Q: The target is a DUF4974 domain-containing protein from Bacteroides, with the sequence: VKQTNAEKNEITLFHGKIEFNVESTGQRTVMKPLQKVIYNPNNAETRIEQIANIKWENGKYNFTDIPLQELISIINQMYNSDVTLAKGINHESAFTGSIRYNEPLEDVVNKICFTLNLNREEHANKIIIKN

The starting minibinder is: MLLKLATIKNSEFDIEIFQPTDPDDEDGPNPIVVVEDKNGNTYSARMYPDTTATIDGITFQFDGDHLTVSFKGIKVIEPIPKKKKQ

Folding the sequences together gives this model.
Amino acid sequence: VKQTNAEKNEITLFHGKIEFNVESTGQRTVMKPLQKVIYNPNNAETRIEQIANIKWENGKYNFTDIPLQELISIINQMYNSDVTLAKGINHESAFTGSIRYNEPLEDVVNKICFTLNLNREEHANKIIIKN
Amino acid sequence: MLLKLATIKNSEFDIEIFQPTDPDDEDGPNPIVVVEDKNGNTYSARMYPDTTATIDGITFQFDGDHLTVSFKGIKVIEPIPKKKKQ
Repeated sequence: VKQTNAEKNEITLFHGKIEFNVESTGQRTVMKPLQKVIYNPNNAETRIEQIANIKWENGKYNFTDIPLQELISIINQMYNSDVTLAKGINHESAFTGSIRYNEPLEDVVNKICFTLNLNREEHANKIIIKN
Repeated sequence: MLLKLATIKNSEFDIEIFQPTDPDDEDGPNPIVVVEDKNGNTYSARMYPDTTATIDGITFQFDGDHLTVSFKGIKVIEPIPKKKKQ
């Protein structure tokens, strides 16, 4: 199958910092958390996309008005976790706040719930956020 | 707990890079690399300082401070926070 991404490379950063270097051209790209670099070697094109509207500063992810469902998706990728939203949650709820680089998942979830006046349940490795 | 630091994907492989955060982990923050090839085979390694691993034309080098992933003339360099003494 001919896929449009056969020559493309996707680099996604969740924590820390990345230098992305192309040896043939000397191109250097410094990535911040929640950025994706898409590099096509056929035309040497590098495109940078933002996965979320954040301001990364001093080890903190600063979110402004991020939709709750989008935030939870990012958190699950960052922590390799399975946090879910219960039925009846207003998906237009938005979070403004910060998450520290190495903040425990439990504290992140508690902060979200406190900020949005929500509750949580935990069963084994699954955390459920609910009204 | 494992923090996912980064992913690298193309038509030939998916790479995930993790940093363990469990304070009881004797190997501390040394990163874990996981490669899934196009056939679904999965390979993983914990990267110790001054080690190099090669999987299917992908080179992983960890010098204790930076993890470098190299393939097809591309380098992805990620500083890894050092283990904190408790």

A: Every structure and every effect on binding described here comes from computation rather than experiment.

Q: What are G73F and P81D together likely to do to binding?

A: Likely nothing. Binder residue 73 trades a backbone hydrogen bond with target E23 for ring packing against target N9, Y39 and P41, while residue 81 makes no lasting contact either way. The pose shifts, and gains may simply offset losses. The starting design remains the parent sequence.

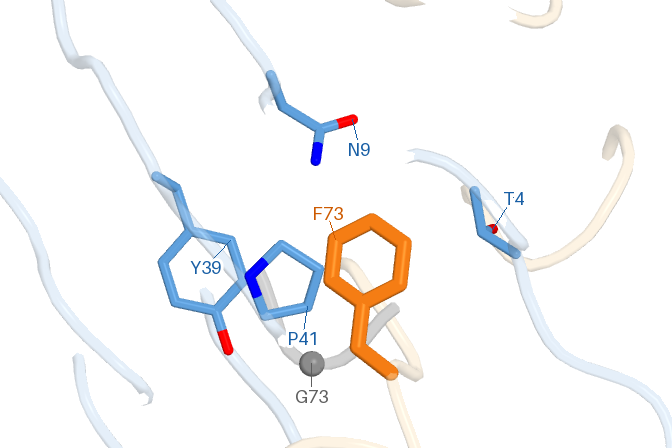
G73F near target N9, Y39 and P41, with the old binder overlaid on the new pose (old side chain gray, new orange, target residues blue). Throughout, dashed lines are the polar contacts of just the one model drawn; some don't hold up in repeat predictions, and the text doesn't count them.

Q: Is the K75S mutant predicted to bind worse than the parent sequence?

A: Yes, far worse, so it is dropped. Binder K75 pairs its backbone with target N21, and with serine the complex cannot be modelled reliably. Serine could form the same bond, so the lysine side chain seems to matter, though how is unclear.

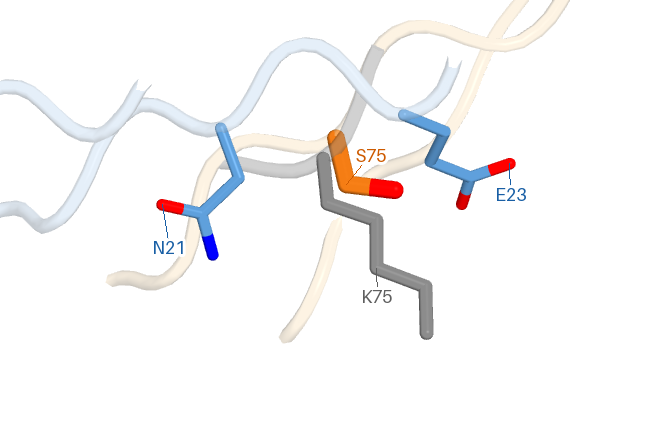
K75S overlaid on the earlier pose, near target N21 and E23.

Q: In deciding what to keep, should we expect K9S to weaken binding?

A: No, it is predicted to bind about the same, and the parent sequence stays. Serine preserves the backbone hydrogen bond to target E10, and the lysine's charge appears dispensable here.

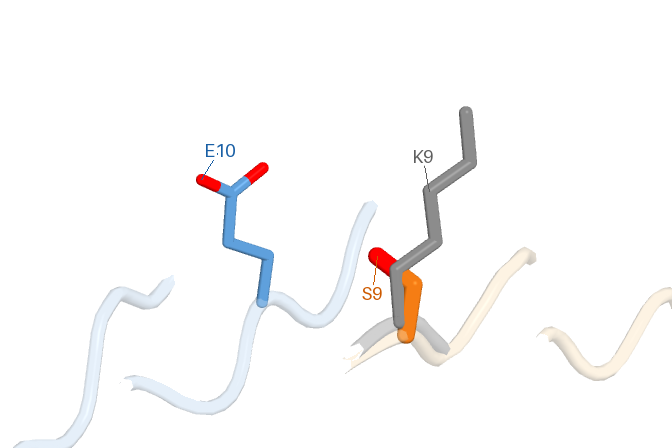
K9S beside target E10.

Q: What is the likely effect of L2A with K75M?

A: Binding is predicted to be much weaker, so neither is kept. Binder residue 2 loses only a glancing contact with target M78, Y79 and N80. M75 gives up the backbone bond to target N21 and lies against target I11 and F20, while binder V76 loses I11. Methionine may pull the strand out of alignment, though L2A could contribute.

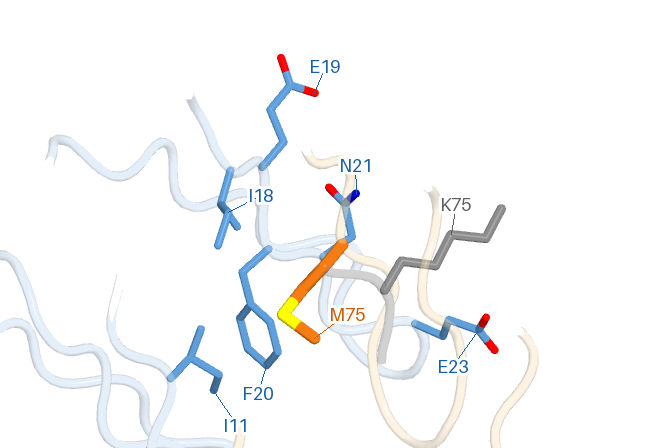
K75M near target I11, F20 and N21.

Q: Is the mutant with K9H and V76I predicted to be worse than the parent sequence?

A: No, it is equivalent, and is set aside. Binder H9 keeps the backbone bond to target E10 and also rests against that residue. I76 meets the same hydrophobic target residues as valine: I11, I18 and F20.

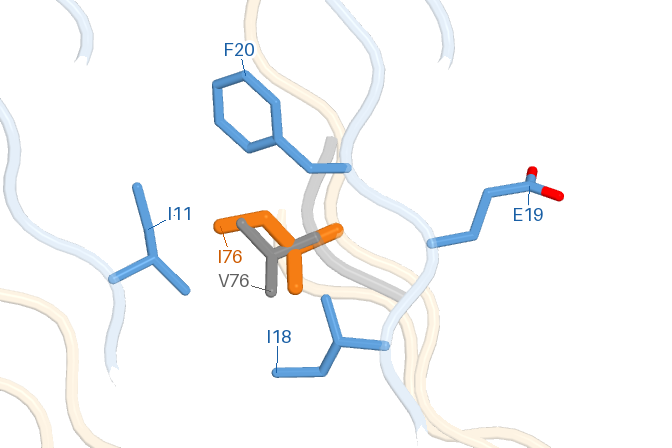
V76I among target I11, I18 and F20.

Q: Should we expect A45K to bind less well?

A: No, it is expected to bind better, and it becomes the parent sequence. Binder residue 45 has no persistent target contact before or after, and binder L3 even loses its packing on target Y79. The contacts do not explain the gain.

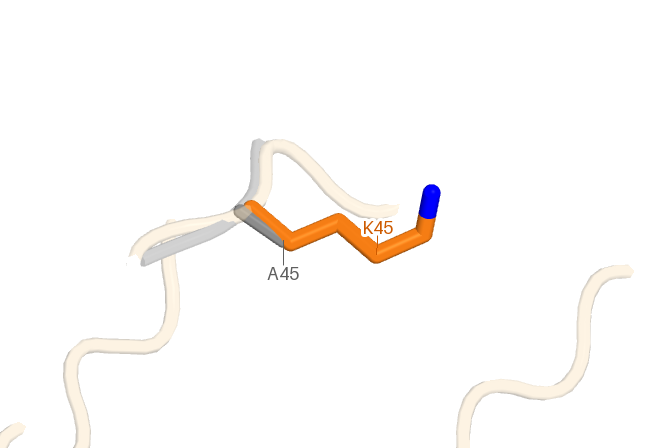
A45K, with no target residue close enough to draw.

Q: What are L5F and V76L likely to do to binding?

A: Likely enhance it, and both join the parent sequence. Binder F5 still leans on target H15 and pairs with target F14, though its backbone bond to H15 goes. In the A45K background, V76 touches target I11 and I18, whereas L76 also reaches F20. Binder L3 gains target Y101 and N102 too. Fuller hydrophobic packing may help, but neither replacement can be credited alone.

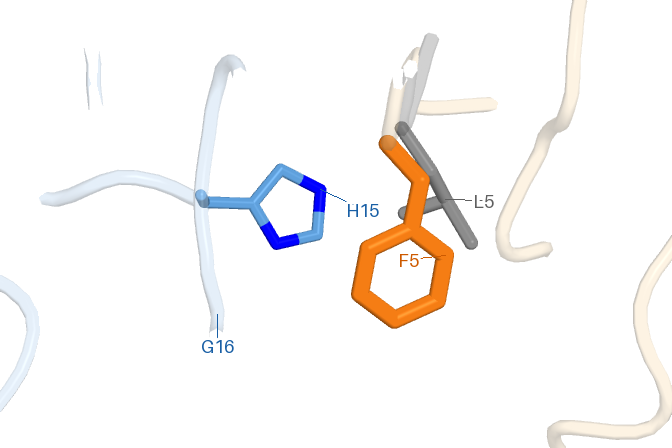
L5F beside target H15 and G16.

Q: Does I77N with E78Y give worse predicted binding than the parent sequence?

A: No, it is equivalent, so neither carries forward. Binder residue 77 bonds to target E19 through its backbone, which asparagine does just as well. Y78 keeps the contact with target I18 and adds K17, without evident benefit.

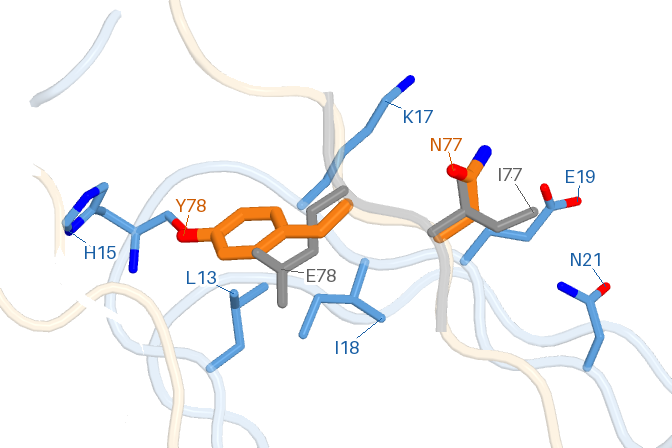
I77N and E78Y near target K17, I18 and E19.

Q: Would E78N alone be expected to weaken binding?

A: No, it should match the parent sequence, which stays. Asparagine sits against target I18 as glutamate does, suggesting that this binder position needs no negative charge.

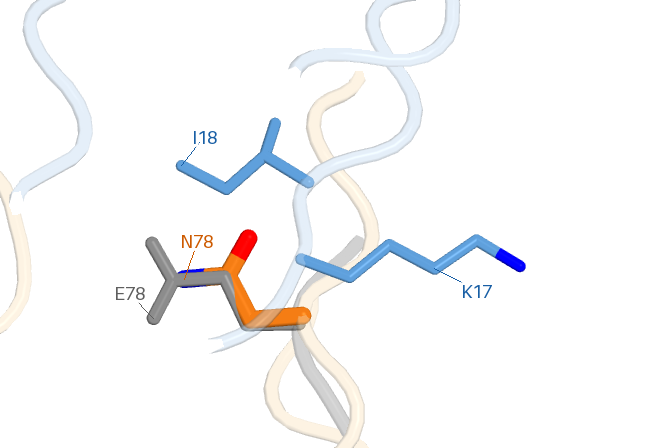
E78N near target K17 and I18.

Q: What is K83R likely to do?

A: Likely nothing, and it is not kept. One positive side chain replaces another in a binder loop, and neither settles against the target.

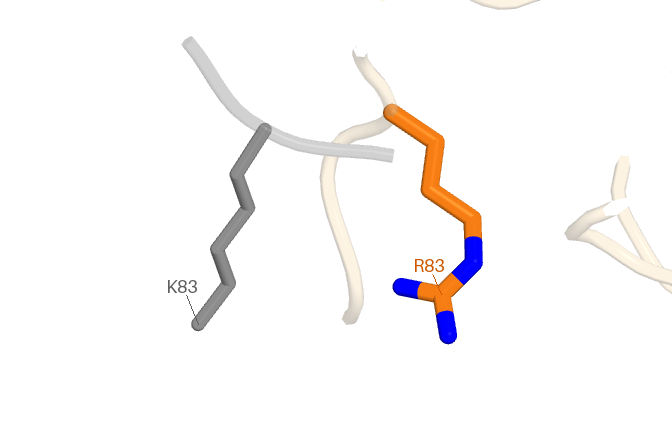
K83R, with no target residue within drawing range.

Q: Is the K9A mutant predicted to bind worse than the parent sequence?

A: Yes, it is worse, and is dropped. The backbone bond to target E10 survives, although binder I74 loses touch with target N9. Serine and histidine are tolerated in the starting background, so a polar side chain may suit this spot, but the changed background could also be responsible.

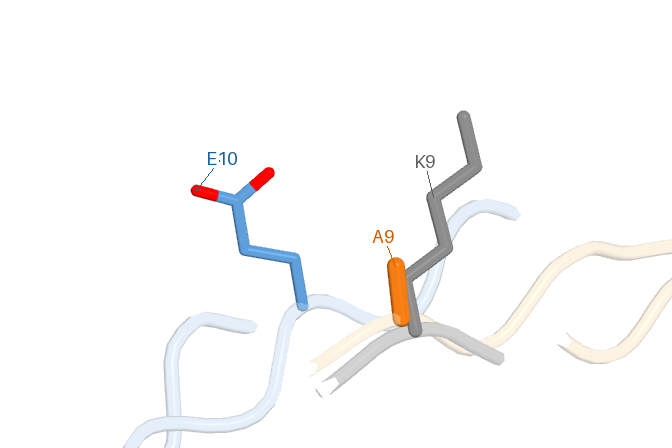
K9A beside target E10.

Q: Would L3I with L76Y be expected to bind less well?

A: Yes, it is predicted to bind worse than the parent sequence, which stays. Binder I3 holds target Y79 but loses Y101 and N102. Y76 gives up leucine's packing on target I11, I18 and F20, perhaps because tyrosine is too bulky and polar for that patch. Either replacement could account for the decline.

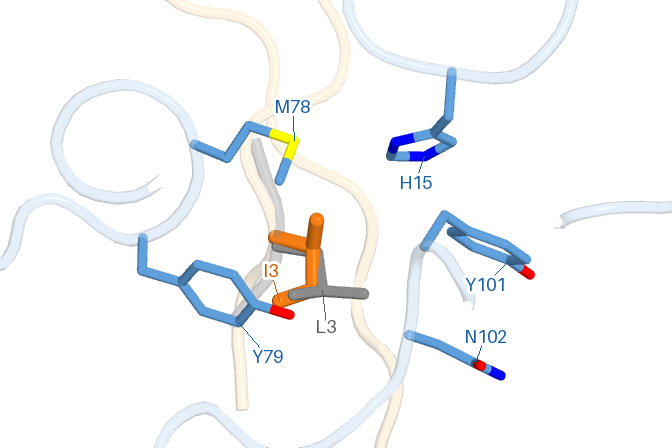
L3I near target Y79, Y101 and N102.

Q: What is L3T likely to do to binding?

A: Likely enhance it, and this mutant becomes the parent sequence. Threonine lets go of target Y79, keeps Y101 and N102, and forms a hydrogen bond with target H15. Its hydroxyl, which leucine and isoleucine lack, plausibly explains the gain. Binder T21 also comes to rest on target N102, and binder I74 trades target N9 for V22.

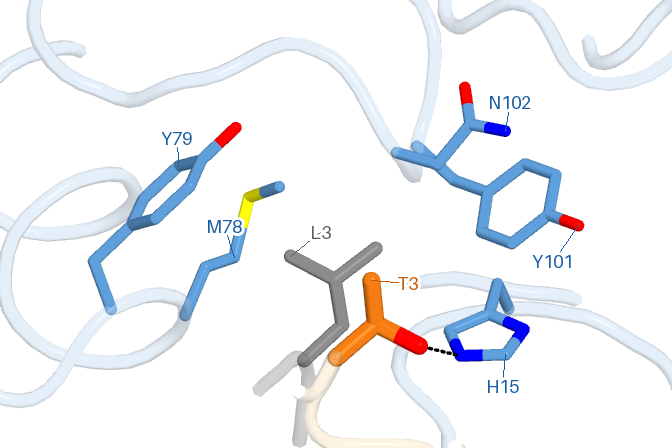
L3T near target H15, Y101 and N102.

Q: Is A6V predicted to be worse than the parent sequence?

A: No, it is equivalent, and alanine stays. Both side chains lie against target L13, so valine's extra bulk finds no new partner.

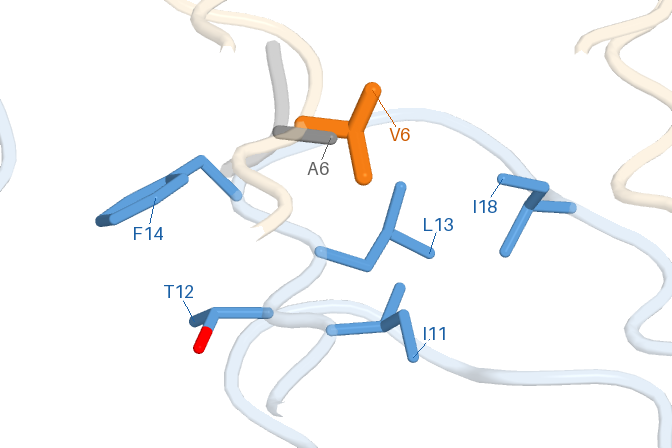
A6V beside target L13.

Q: Should T7I with I74L be expected to bind less well?

A: Yes, worse than the parent sequence, so both are discarded. Binder I7 keeps its backbone bond to target T12 and adds packing on F14. L74 keeps target F20, V22 and Y39 and adds N9. Binder T3, however, moves from target Y101 and N102 to Y79. That rearrangement may outweigh the additions, and it cannot be pinned on either replacement.

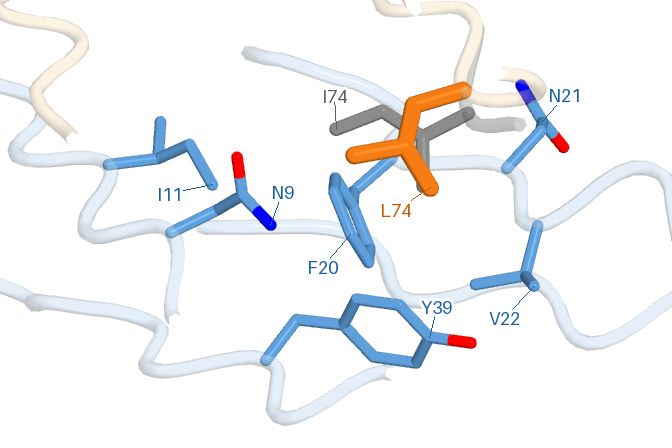
I74L among target N9, F20, V22 and Y39.

Q: What is I74V likely to do?

A: Likely nothing, so the parent sequence stands. Valine is shorter but similarly branched, and it still reaches target F20, V22 and Y39.

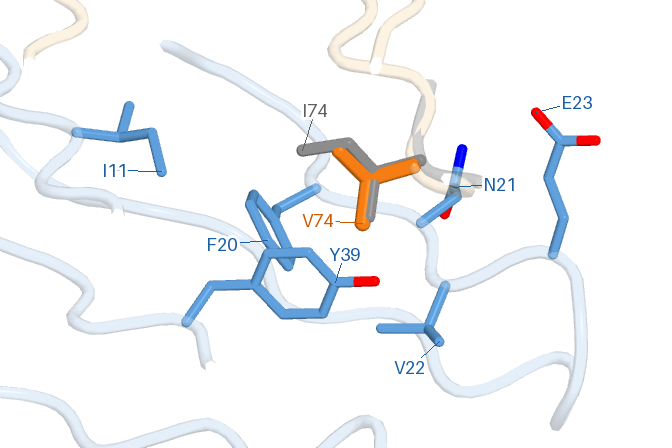
I74V among target F20, V22 and Y39.

Q: Is the mutant with E16I and T21E predicted to be worse than the parent sequence?

A: Yes, it is worse, and is dropped. Isoleucine cannot make binder E16's hydrogen bond to target N80, and binder E21 only grazes target N102, where threonine sits snugly. Binder M1 also loses target P104. Any of these losses could matter.

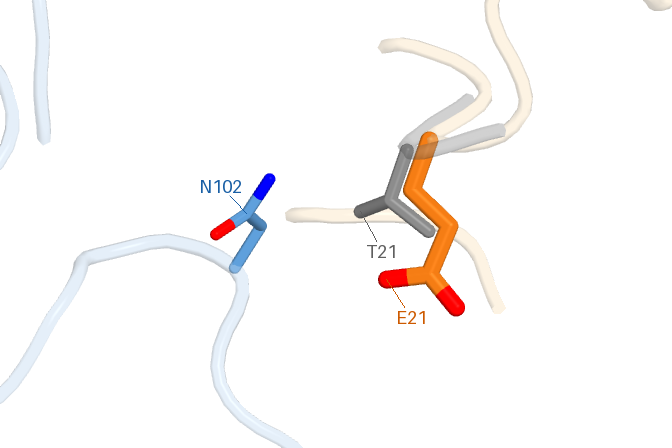
T21E near target N102.

Q: Which design comes out best overall?

A: The one carrying L3T, L5F, A45K and V76L. It has a confidently modelled interface and is predicted to bind far better than the start. Its sequence is: MLTKFATIKNSEFDIEIFQPTDPDDEDGPNPIVVVEDKNGNTYSKRMYPDTTATIDGITFQFDGDHLTVSFKGIKLIEPIPKKKKQ

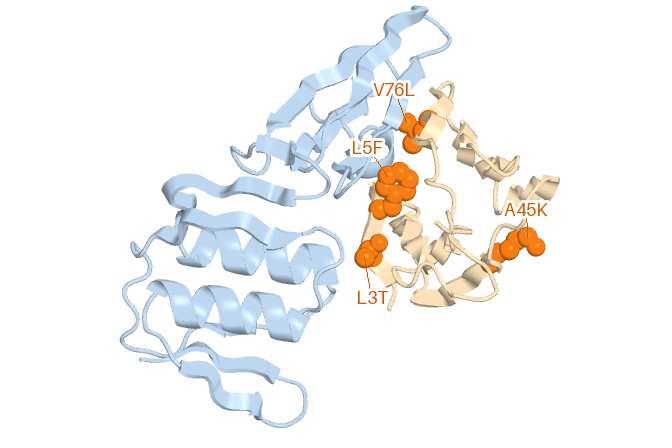
The final complex, with the target pale blue, the binder pale orange and side chains changed from the start as orange spheres.

Q: What does this target want from a binder?

A: The predictions favor two binder strands that pair with the target through their backbones: residues 5, 7 and 9 with target F14, T12 and E10, and residues 73 (in the adjoining loop), 75 and 77 with target E23, N21 and E19.

They also favor medium-sized hydrophobic side chains: isoleucine or valine at binder 74 against target F20, V22 and Y39, and leucine at 76 against target I11, I18 and F20. Binder F5 covers target L13, H15 and G16, with A6 and I8 on target L13 and I11.

On the polar side, threonine at binder 3 bonds to target H15, while binder E16 and T21 are worth retaining for target N80 and N102. Lysine is favored at 75 and, for unexplained reasons, at 45. Positions 77, 78 and 83 accept the replacements tried.

The changes to avoid are losing K75 and placing alanine at 9. Tyrosine at 76 is also suspect, as are L3I, T7I, I74L, E16I and T21E, though each appears only in a pair with weaker predicted binding.